Side-chain changes in an antibody Fv against a PqqD family chaperone

The starting design is an antibody Fv with no reliably predicted position on its target, the HPr-rel-A system PqqD family peptide chaperone of a Leptospiraceae bacterium. All structures and binding changes described here are computed predictions, not observations.

Target sequence: MSYSYLKNLAFSDSGFLFDPGTGSTYTVNETGLFILNLLKINKEQNEIIQLLLEEYETTKEQAERDFSDLIIQLKSLRLIK

Starting design: VH: DVQLQESGPSLVKPSQTLSLTCSVTGDSVTSGVWSWIRKFPGNRLEYMGYVYQEGDTTYNPSLKSRISITRDTSKNQYYLDLNSVTTEDTATYYCANKAGRYWGQGTLVTVSA VL: DIVLTQSPATLSVTPGNSVSLSCRASQSVIYFLHWYQQKSHESPRLLIKAAKTLMSGIPSRFSGSGSGTDFTLSINSVETEDFGMYFCQQVIELPSTFGGGTKLEIK

Folding the sequences together gives this model.
Amino acid sequence: MSYSYLKNLAFSDSGFLFDPGTGSTYTVNETGLFILNLLKINKEQNEIIQLLLEEYETTKEQAERDFSDLIIQLKSLRLIK
Amino acid sequence: DVQLQESGPSLVKPSQTLSLTCSVTGDSVTSGVWSWIRKFPGNRLEYMGYVYQEGDTTYNPSLKSRISITRDTSKNQYYLDLNSVTTEDTATYYCANKAGRYWGQGTLVTVSA
Amino acid sequence: DIVLTQSPATLSVTPGNSVSLSCRASQSVIYFLHWYQQKSHESPRLLIKAAKTLMSGIPSRFSGSGSGTDFTLSINSVETEDFGMYFCQQVIELPSTFGGGTKLEIK
């Protein structure tokens, strides 16, 4: 899974994303922004899940679901392959 | 409401094992991440490690040969065992959860002959 | 390990004045930086997560700013209850690490 295109996005700390290549905008919630910033610096899924567990009131299963849901959404938006 | 409380000895001799208990109320130790942090004299904080949902652990590499974090889900407690202590392990030990939102009161452990 | 350097080590202030506390990281932590307050004989209290997000129940005179390597905790109009130690913590790299702290004391 390549996340290199995410480096082209402009991120705000409020979860607003802008793609200057397409002019498109997107929004993500707080956990989505957390995951995206870690994907952008090439953290692996297991490491991201551990960091979510340290930072949020969540379970391993919910963190894995949140990660999966974000990946599906990014694929549907063609921001990853 | 989540509450954490440390218990254990306040004095441990060098080369012995430091053993502490964190008692948790208001949440299950099978849910989330349950940590140990210590504060040395001089106000230096060190993240020691944690245990989470299936008993998996992550330890600070500086401690990994000496540290064990375990839990007892029937008592809703989790534990710190730190082997082969020296006077450099003298610190206030805290249990904590949920990215530092909930902390115990801390317990001072002195390592002295 | 990521080293967090807090300055000054001690900050003396008269109540009613405003202060800024610095935390600098040895490498970028993006915004994965938390601030804690610890008063005498108390456990640490999480004030701000993710550089800028004020925790529920924390007075609005506290605010956080910065990203990357340079972070600031600001206290507008310091009150007598604010004296104590302040720590930053990075949460981007395992193991998490803390700064050496800033002591806020009465001038």

Binder residues are marked HC (heavy chain) or LC (light chain), and numbering runs sequentially along each chain. Each trial is built on and compared with the working design, the best one so far.

Trial 1 makes HC Y52->D in CDR-H2, where the tyrosine has no dependable contacts to describe. Computed binding goes down. The Fv still has no settled position, so the structure offers no explanation, and the starting design stays.

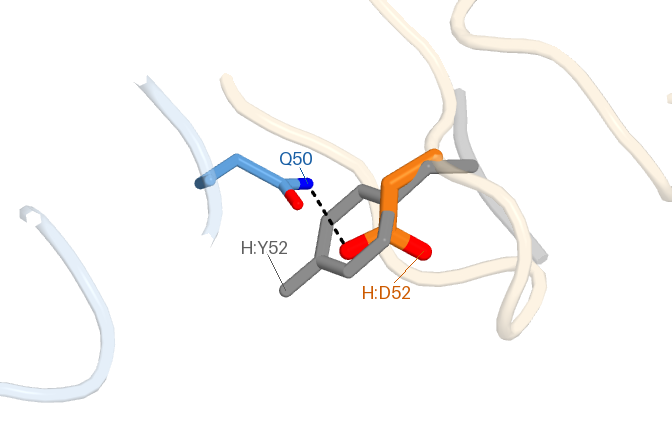
HC Y52->D near target Q50, with the old binder laid onto the new pose, the old side chain gray, the new one orange and target residues blue. In every panel, a dashed line is a polar contact in that particular model; some don't hold up in repeat predictions, and the text doesn't count them.

Trial 2 makes HC Y50->K at another CDR-H2 tyrosine with undefined contacts. It comes out far ahead in the prediction and becomes the working design. The Fv now docks in a defined way, with the lysine lying against target E54 and forming a salt bridge to it. Pairing with this helical glutamate probably helps anchor the binder.

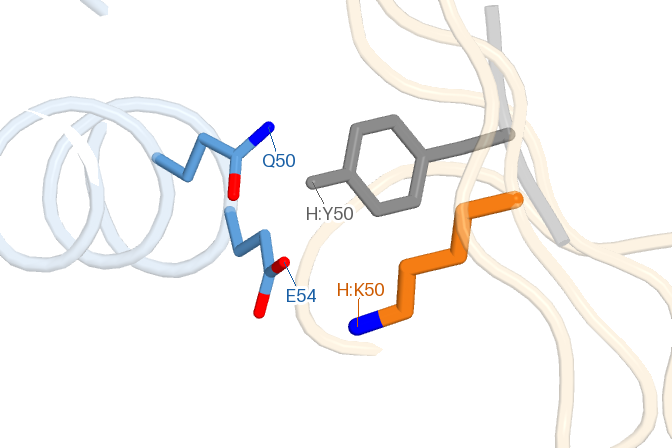
HC Y50->K with target Q50 and E54.

Trial 3 makes HC K98->R in CDR-H3. The lysine touches target E54, forms a salt bridge with E57 and hydrogen-bonds to the Y56 backbone. Computed binding is about level, and the change is not adopted. Arginine retains only the interaction with target E57, apparently offering no net advantage here.

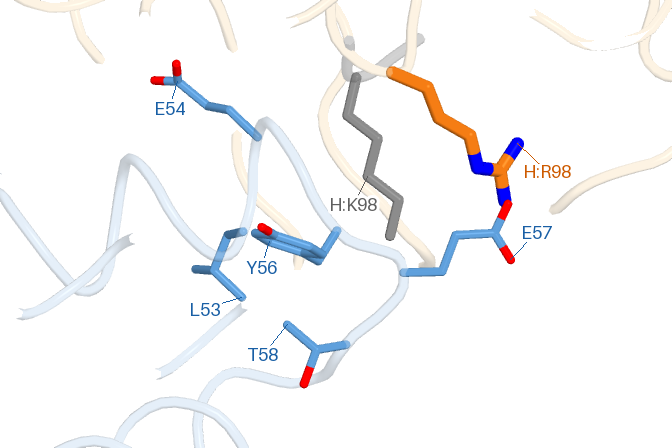
HC K98->R with target E54, Y56 and E57.

Trial 4 combines HC Y52->R + LC F32->H. The tyrosine rests on target Q50, L53 and E54, hydrogen-bonding to E54, while the CDR-L1 phenylalanine lies against target F34 and L38. The pair is predicted to weaken binding sharply and is dropped. The defined docking is lost, perhaps because both chains give up ring packing, though neither change can be blamed alone.

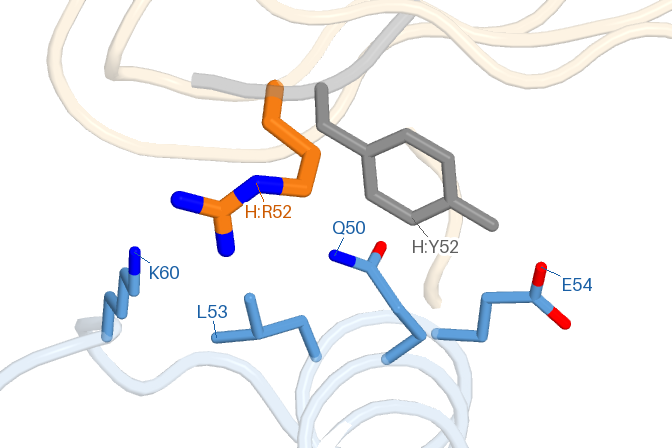
HC Y52->R with target Q50, L53, E54 and K60.

Trial 5 makes LC K52->R + LC E93->Y, replacing residues that form salt bridges with target D13 and K43, respectively. The variant underperforms in silico and is set aside. Arginine keeps the D13 bridge, but tyrosine only grazes target I41 and K43, and LC I92 leaves I41. The lost charge pair is a plausible cause, although it is not isolated.

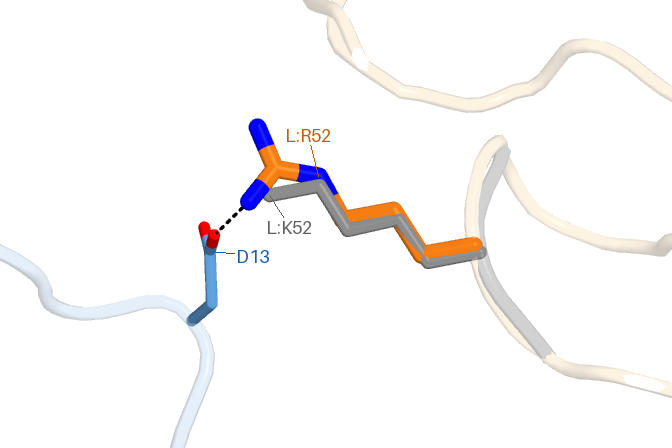
LC K52->R with target D13.

Trial 6, HC Y52->A, removes the ring that covers target Q50, L53 and E54. Computed binding goes down, so tyrosine stays. Alanine scarcely reaches Q50, suggesting that the ring's packing, its hydrogen bond or both contribute.

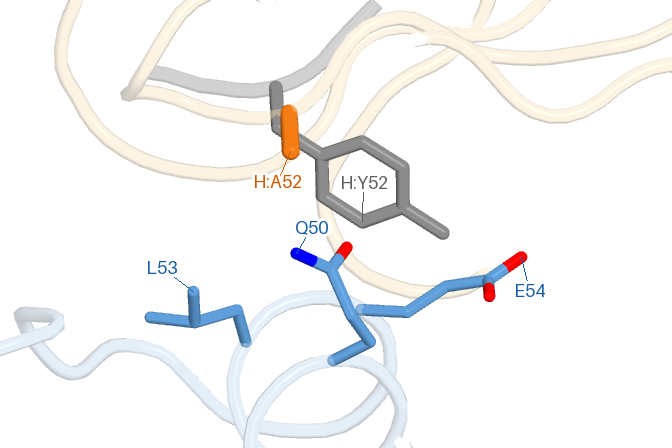
HC Y52->A with target Q50, L53 and E54.

Trial 7 makes HC G100->K at a CDR-H3 glycine with no lasting target contact. The change is predicted to strengthen binding and is carried forward. The lysine lies against target E57, HC K98 trades packing there for salt bridges with target E54 and E55, and HC A99 meets target Y56. This closer fit to the acidic stretch seems to outweigh losing the HC Y52 hydrogen bond and the contact of LC I92 with target L38.

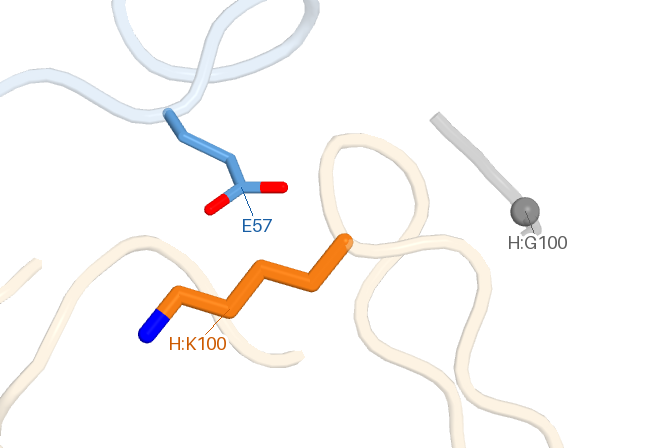
HC G100->K with target E57, the old binder laid onto the new pose.

Trial 8 makes HC Q53->D in CDR-H2, where glutamine brushes target T58 through E61. The prediction hardly moves, and glutamine stays. Aspartate contacts target K60 and hydrogen-bonds to its backbone, but HC A99 loses a backbone hydrogen bond to target E54, so gains and losses may cancel.

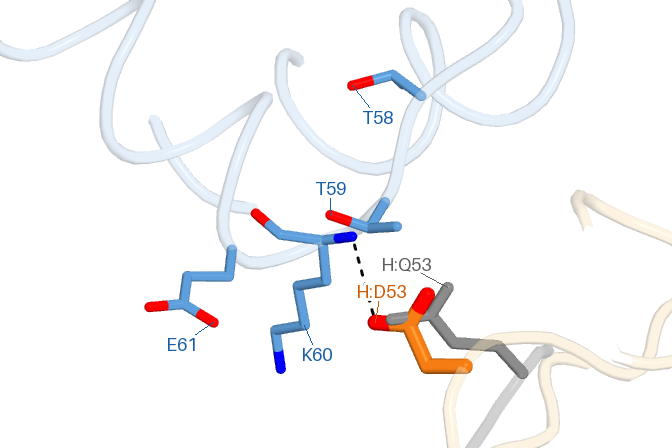
HC Q53->D with target T58, T59, K60 and E61.

Trial 9 pairs LC Y31->R + LC I92->L, whose original side chains sit on target L33 and I41, respectively. Computed binding is essentially unchanged, and the pair is not kept. Arginine exchanges the L33 contact for a salt bridge with target D13, while leucine stays on I41. This trial alone cannot separate their effects.

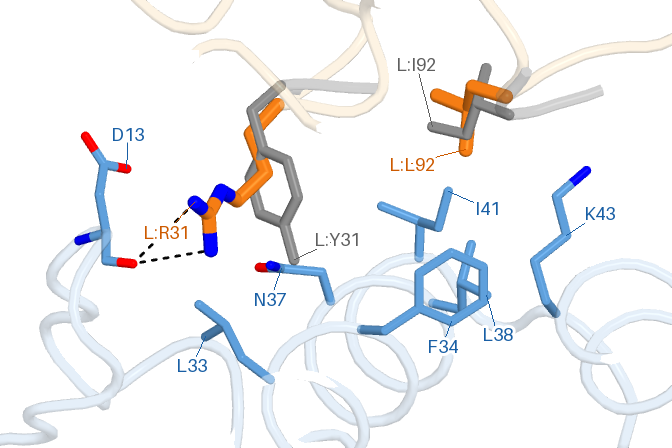
LC Y31->R + LC I92->L with target residues including D13, L33 and I41.

Trial 10 makes LC I30->G, deleting a CDR-L1 side chain that leans on target N37. It comes out behind in the prediction and is discarded. Glycine holds no contact, and neighboring LC Y31 slips off target L33. Lost packing and a more flexible loop could both contribute.

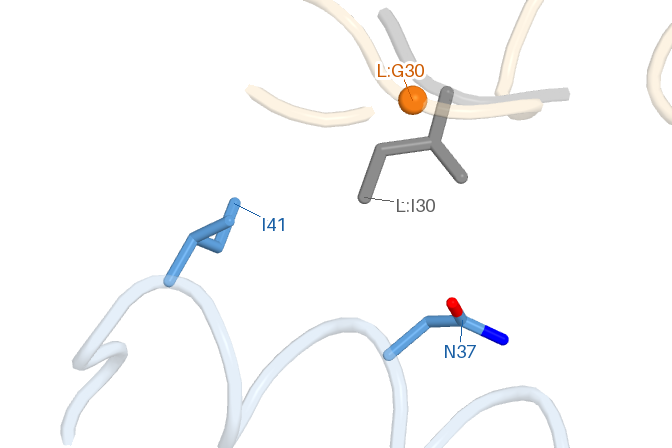
LC I30->G with target N37 and I41.

Trial 11, LC F32->Y, adds a hydroxyl to the ring lying on target F34, N37 and L38. The two designs perform about equally in silico, so phenylalanine remains. Tyrosine hydrogen-bonds to N37 but leaves L38, seemingly an even trade of nonpolar for polar contact.

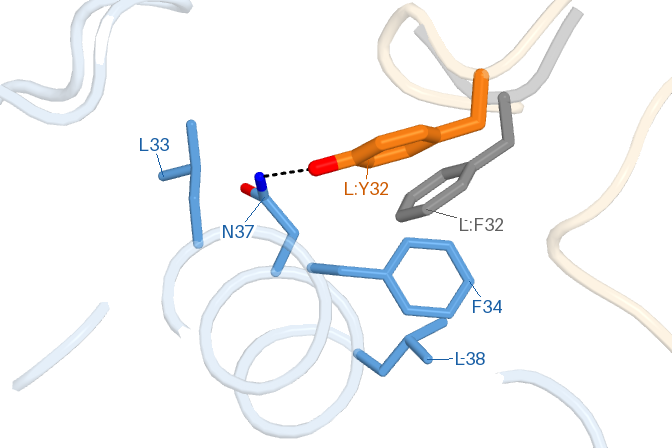
LC F32->Y with target L33, F34, N37 and L38.

Trial 12, LC E93->D, shortens the CDR-L3 acid paired with target K43. Predicted binding holds steady, and glutamate is retained. Aspartate forms the same salt bridge, suggesting that charge matters more than length here.

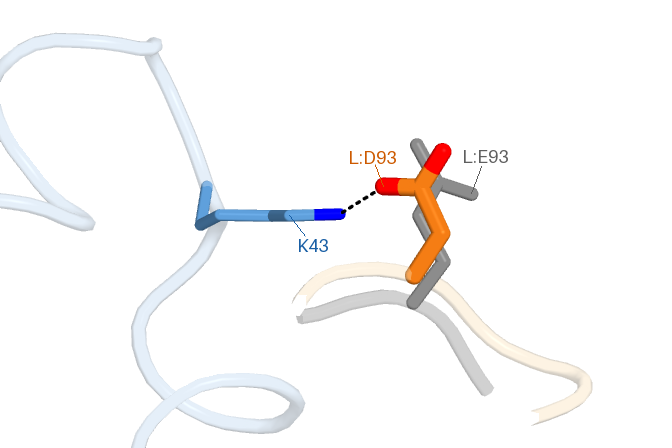
LC E93->D with target K43.

Trial 13 makes HC V33->P + LC S96->Y. The CDR-H1 valine sits against target L53, and the CDR-L3 serine only skims target E54. Computed binding goes down steeply, and both changes are dropped. Proline keeps L53 and tyrosine reaches target L51 and E54, but HC A99 and LC V91 lose contacts along target E54 to Y56. A constrained backbone, an oversized ring or both may displace these neighbors.

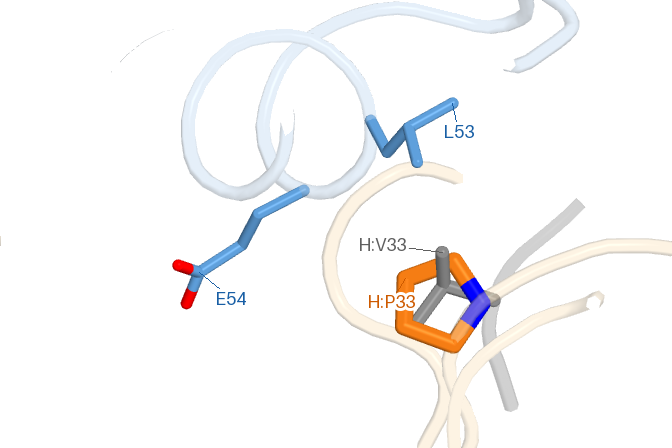
HC V33->P with target L53 and E54.

Trial 14, HC V33->I, enlarges the same valine on target L53. The variant underperforms in silico, and valine stays. Isoleucine still touches L53, while HC K98 loses its bridge to target E54. Space may be tight, but that bridge also disappears without penalty in trial 12, so the contacts do not fully explain the result.

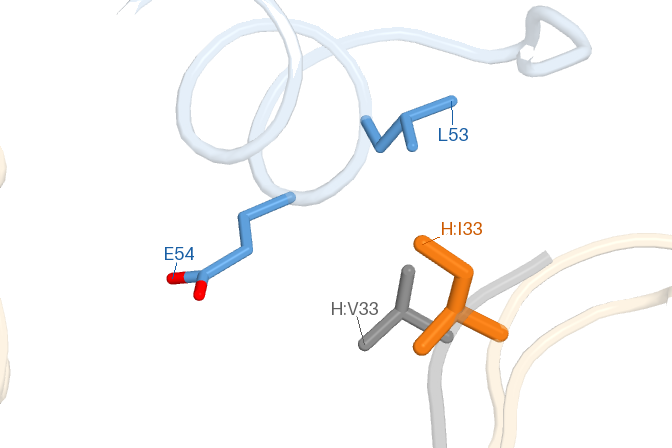
HC V33->I with target L53 and E54.

Trial 15, HC K50->Y, restores the starting residue in place of the lysine bridging to target E54. The reversal is predicted to weaken binding and is not kept. Tyrosine hydrogen-bonds to target Q50 and E54, but HC K98 loses its bridges to target E54 and E55. The bulky ring may disturb charge pairing around it.

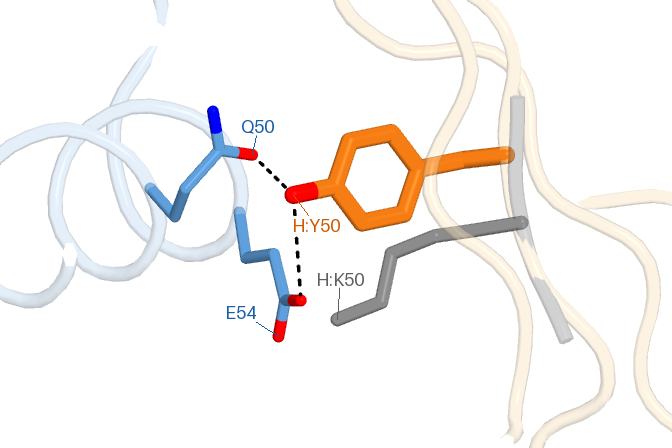
HC K50->Y with target Q50 and E54.

Trial 16 makes LC I92->L alone, at the CDR-L3 contact with target I41. It outperforms the working design in silico and replaces it. Leucine keeps I41, HC V33 gains target E54 and HC Q53 bonds to the target K60 backbone, though LC L94 leaves target L51. The different branching may seat the Fv better, and the result suggests that LC Y31->R offsets this benefit in trial 9.

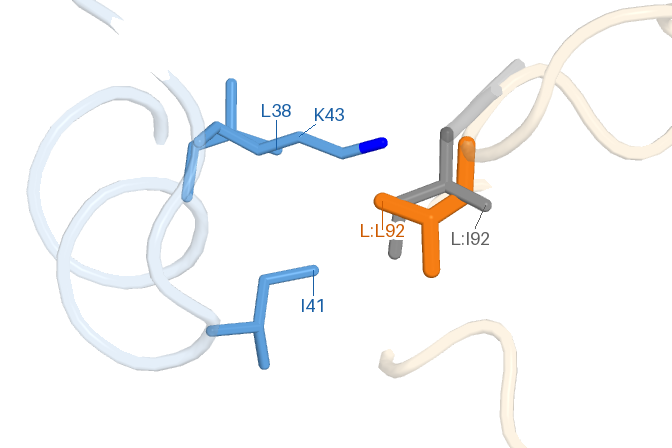
LC I92->L with target L38, I41 and K43.

Trial 17 combines HC K50->N + HC K98->R. In the working design HC K50 bridges to target E54, while HC K98 now has only faint contact with target E54 and E55. Computed binding goes up, and both changes are kept. Asparagine hydrogen-bonds to target E54, arginine bridges to both glutamates, and HC Y52 gains packing on that same E54. Because arginine alone makes no clear difference in trial 3, any benefit from it probably depends on asparagine or the intervening changes.

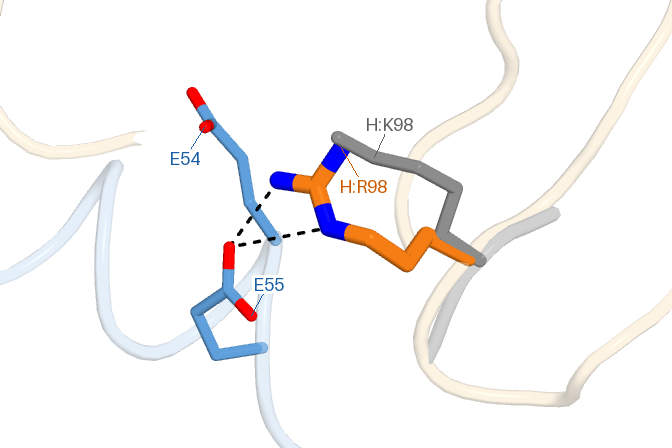
HC K98->R with target E54 and E55.

The best design overall carries HC Y50->N + HC K98->R + HC G100->K + LC I92->L. It comes out far ahead of the start in the prediction, with a confidently modelled interface.

Final design: VH: DVQLQESGPSLVKPSQTLSLTCSVTGDSVTSGVWSWIRKFPGNRLEYMGNVYQEGDTTYNPSLKSRISITRDTSKNQYYLDLNSVTTEDTATYYCANRAKRYWGQGTLVTVSA VL: DIVLTQSPATLSVTPGNSVSLSCRASQSVIYFLHWYQQKSHESPRLLIKAAKTLMSGIPSRFSGSGSGTDFTLSINSVETEDFGMYFCQQVLELPSTFGGGTKLEIK

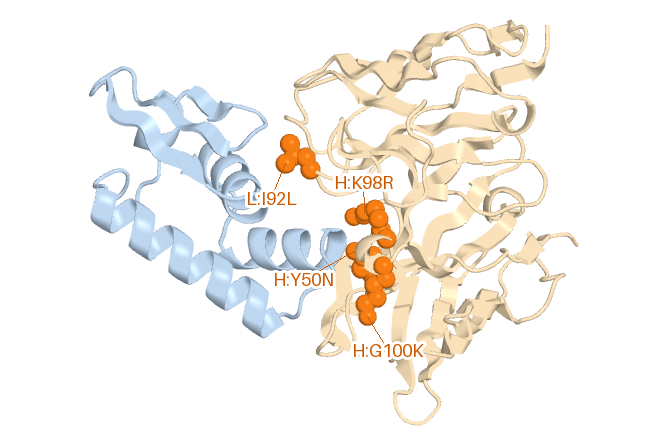
The final complex, with the target pale blue, the binder pale orange and side chains that differ from the start as orange spheres.

The predictions favor a binder that surrounds the target's acidic E54, E55 and E57 with positive charges and hydrogen-bond donors. HC R98 and HC K100 supply charge from CDR-H3, supported by hydrogen bonds from LC H34 and LC K49 to target E55. HC position 50 suits lysine, or asparagine alongside HC R98, better than tyrosine. Nearby, the preferred residues are tyrosine at HC 52 and a compact valine at HC 33, against target Q50 to E54.

On the target helix spanning L33 to I41, the predictions favor nonpolar packing, with isoleucine at LC 30, aromatic rings at LC 31 and 32, and leucine at LC 92. Charge pairs complete the modelled interface: LC K52 with target D13, either acid at LC 93 with target K43, and HC E54 with target K60. The predictions argue against stripping the side chains at HC 52 or LC 30 and enlarging HC 33. Less certainly, since these were tried only in pairs, they also disfavor losing the LC 93 acid or placing proline at HC 33, histidine at LC 32 or a bulky ring at LC 96.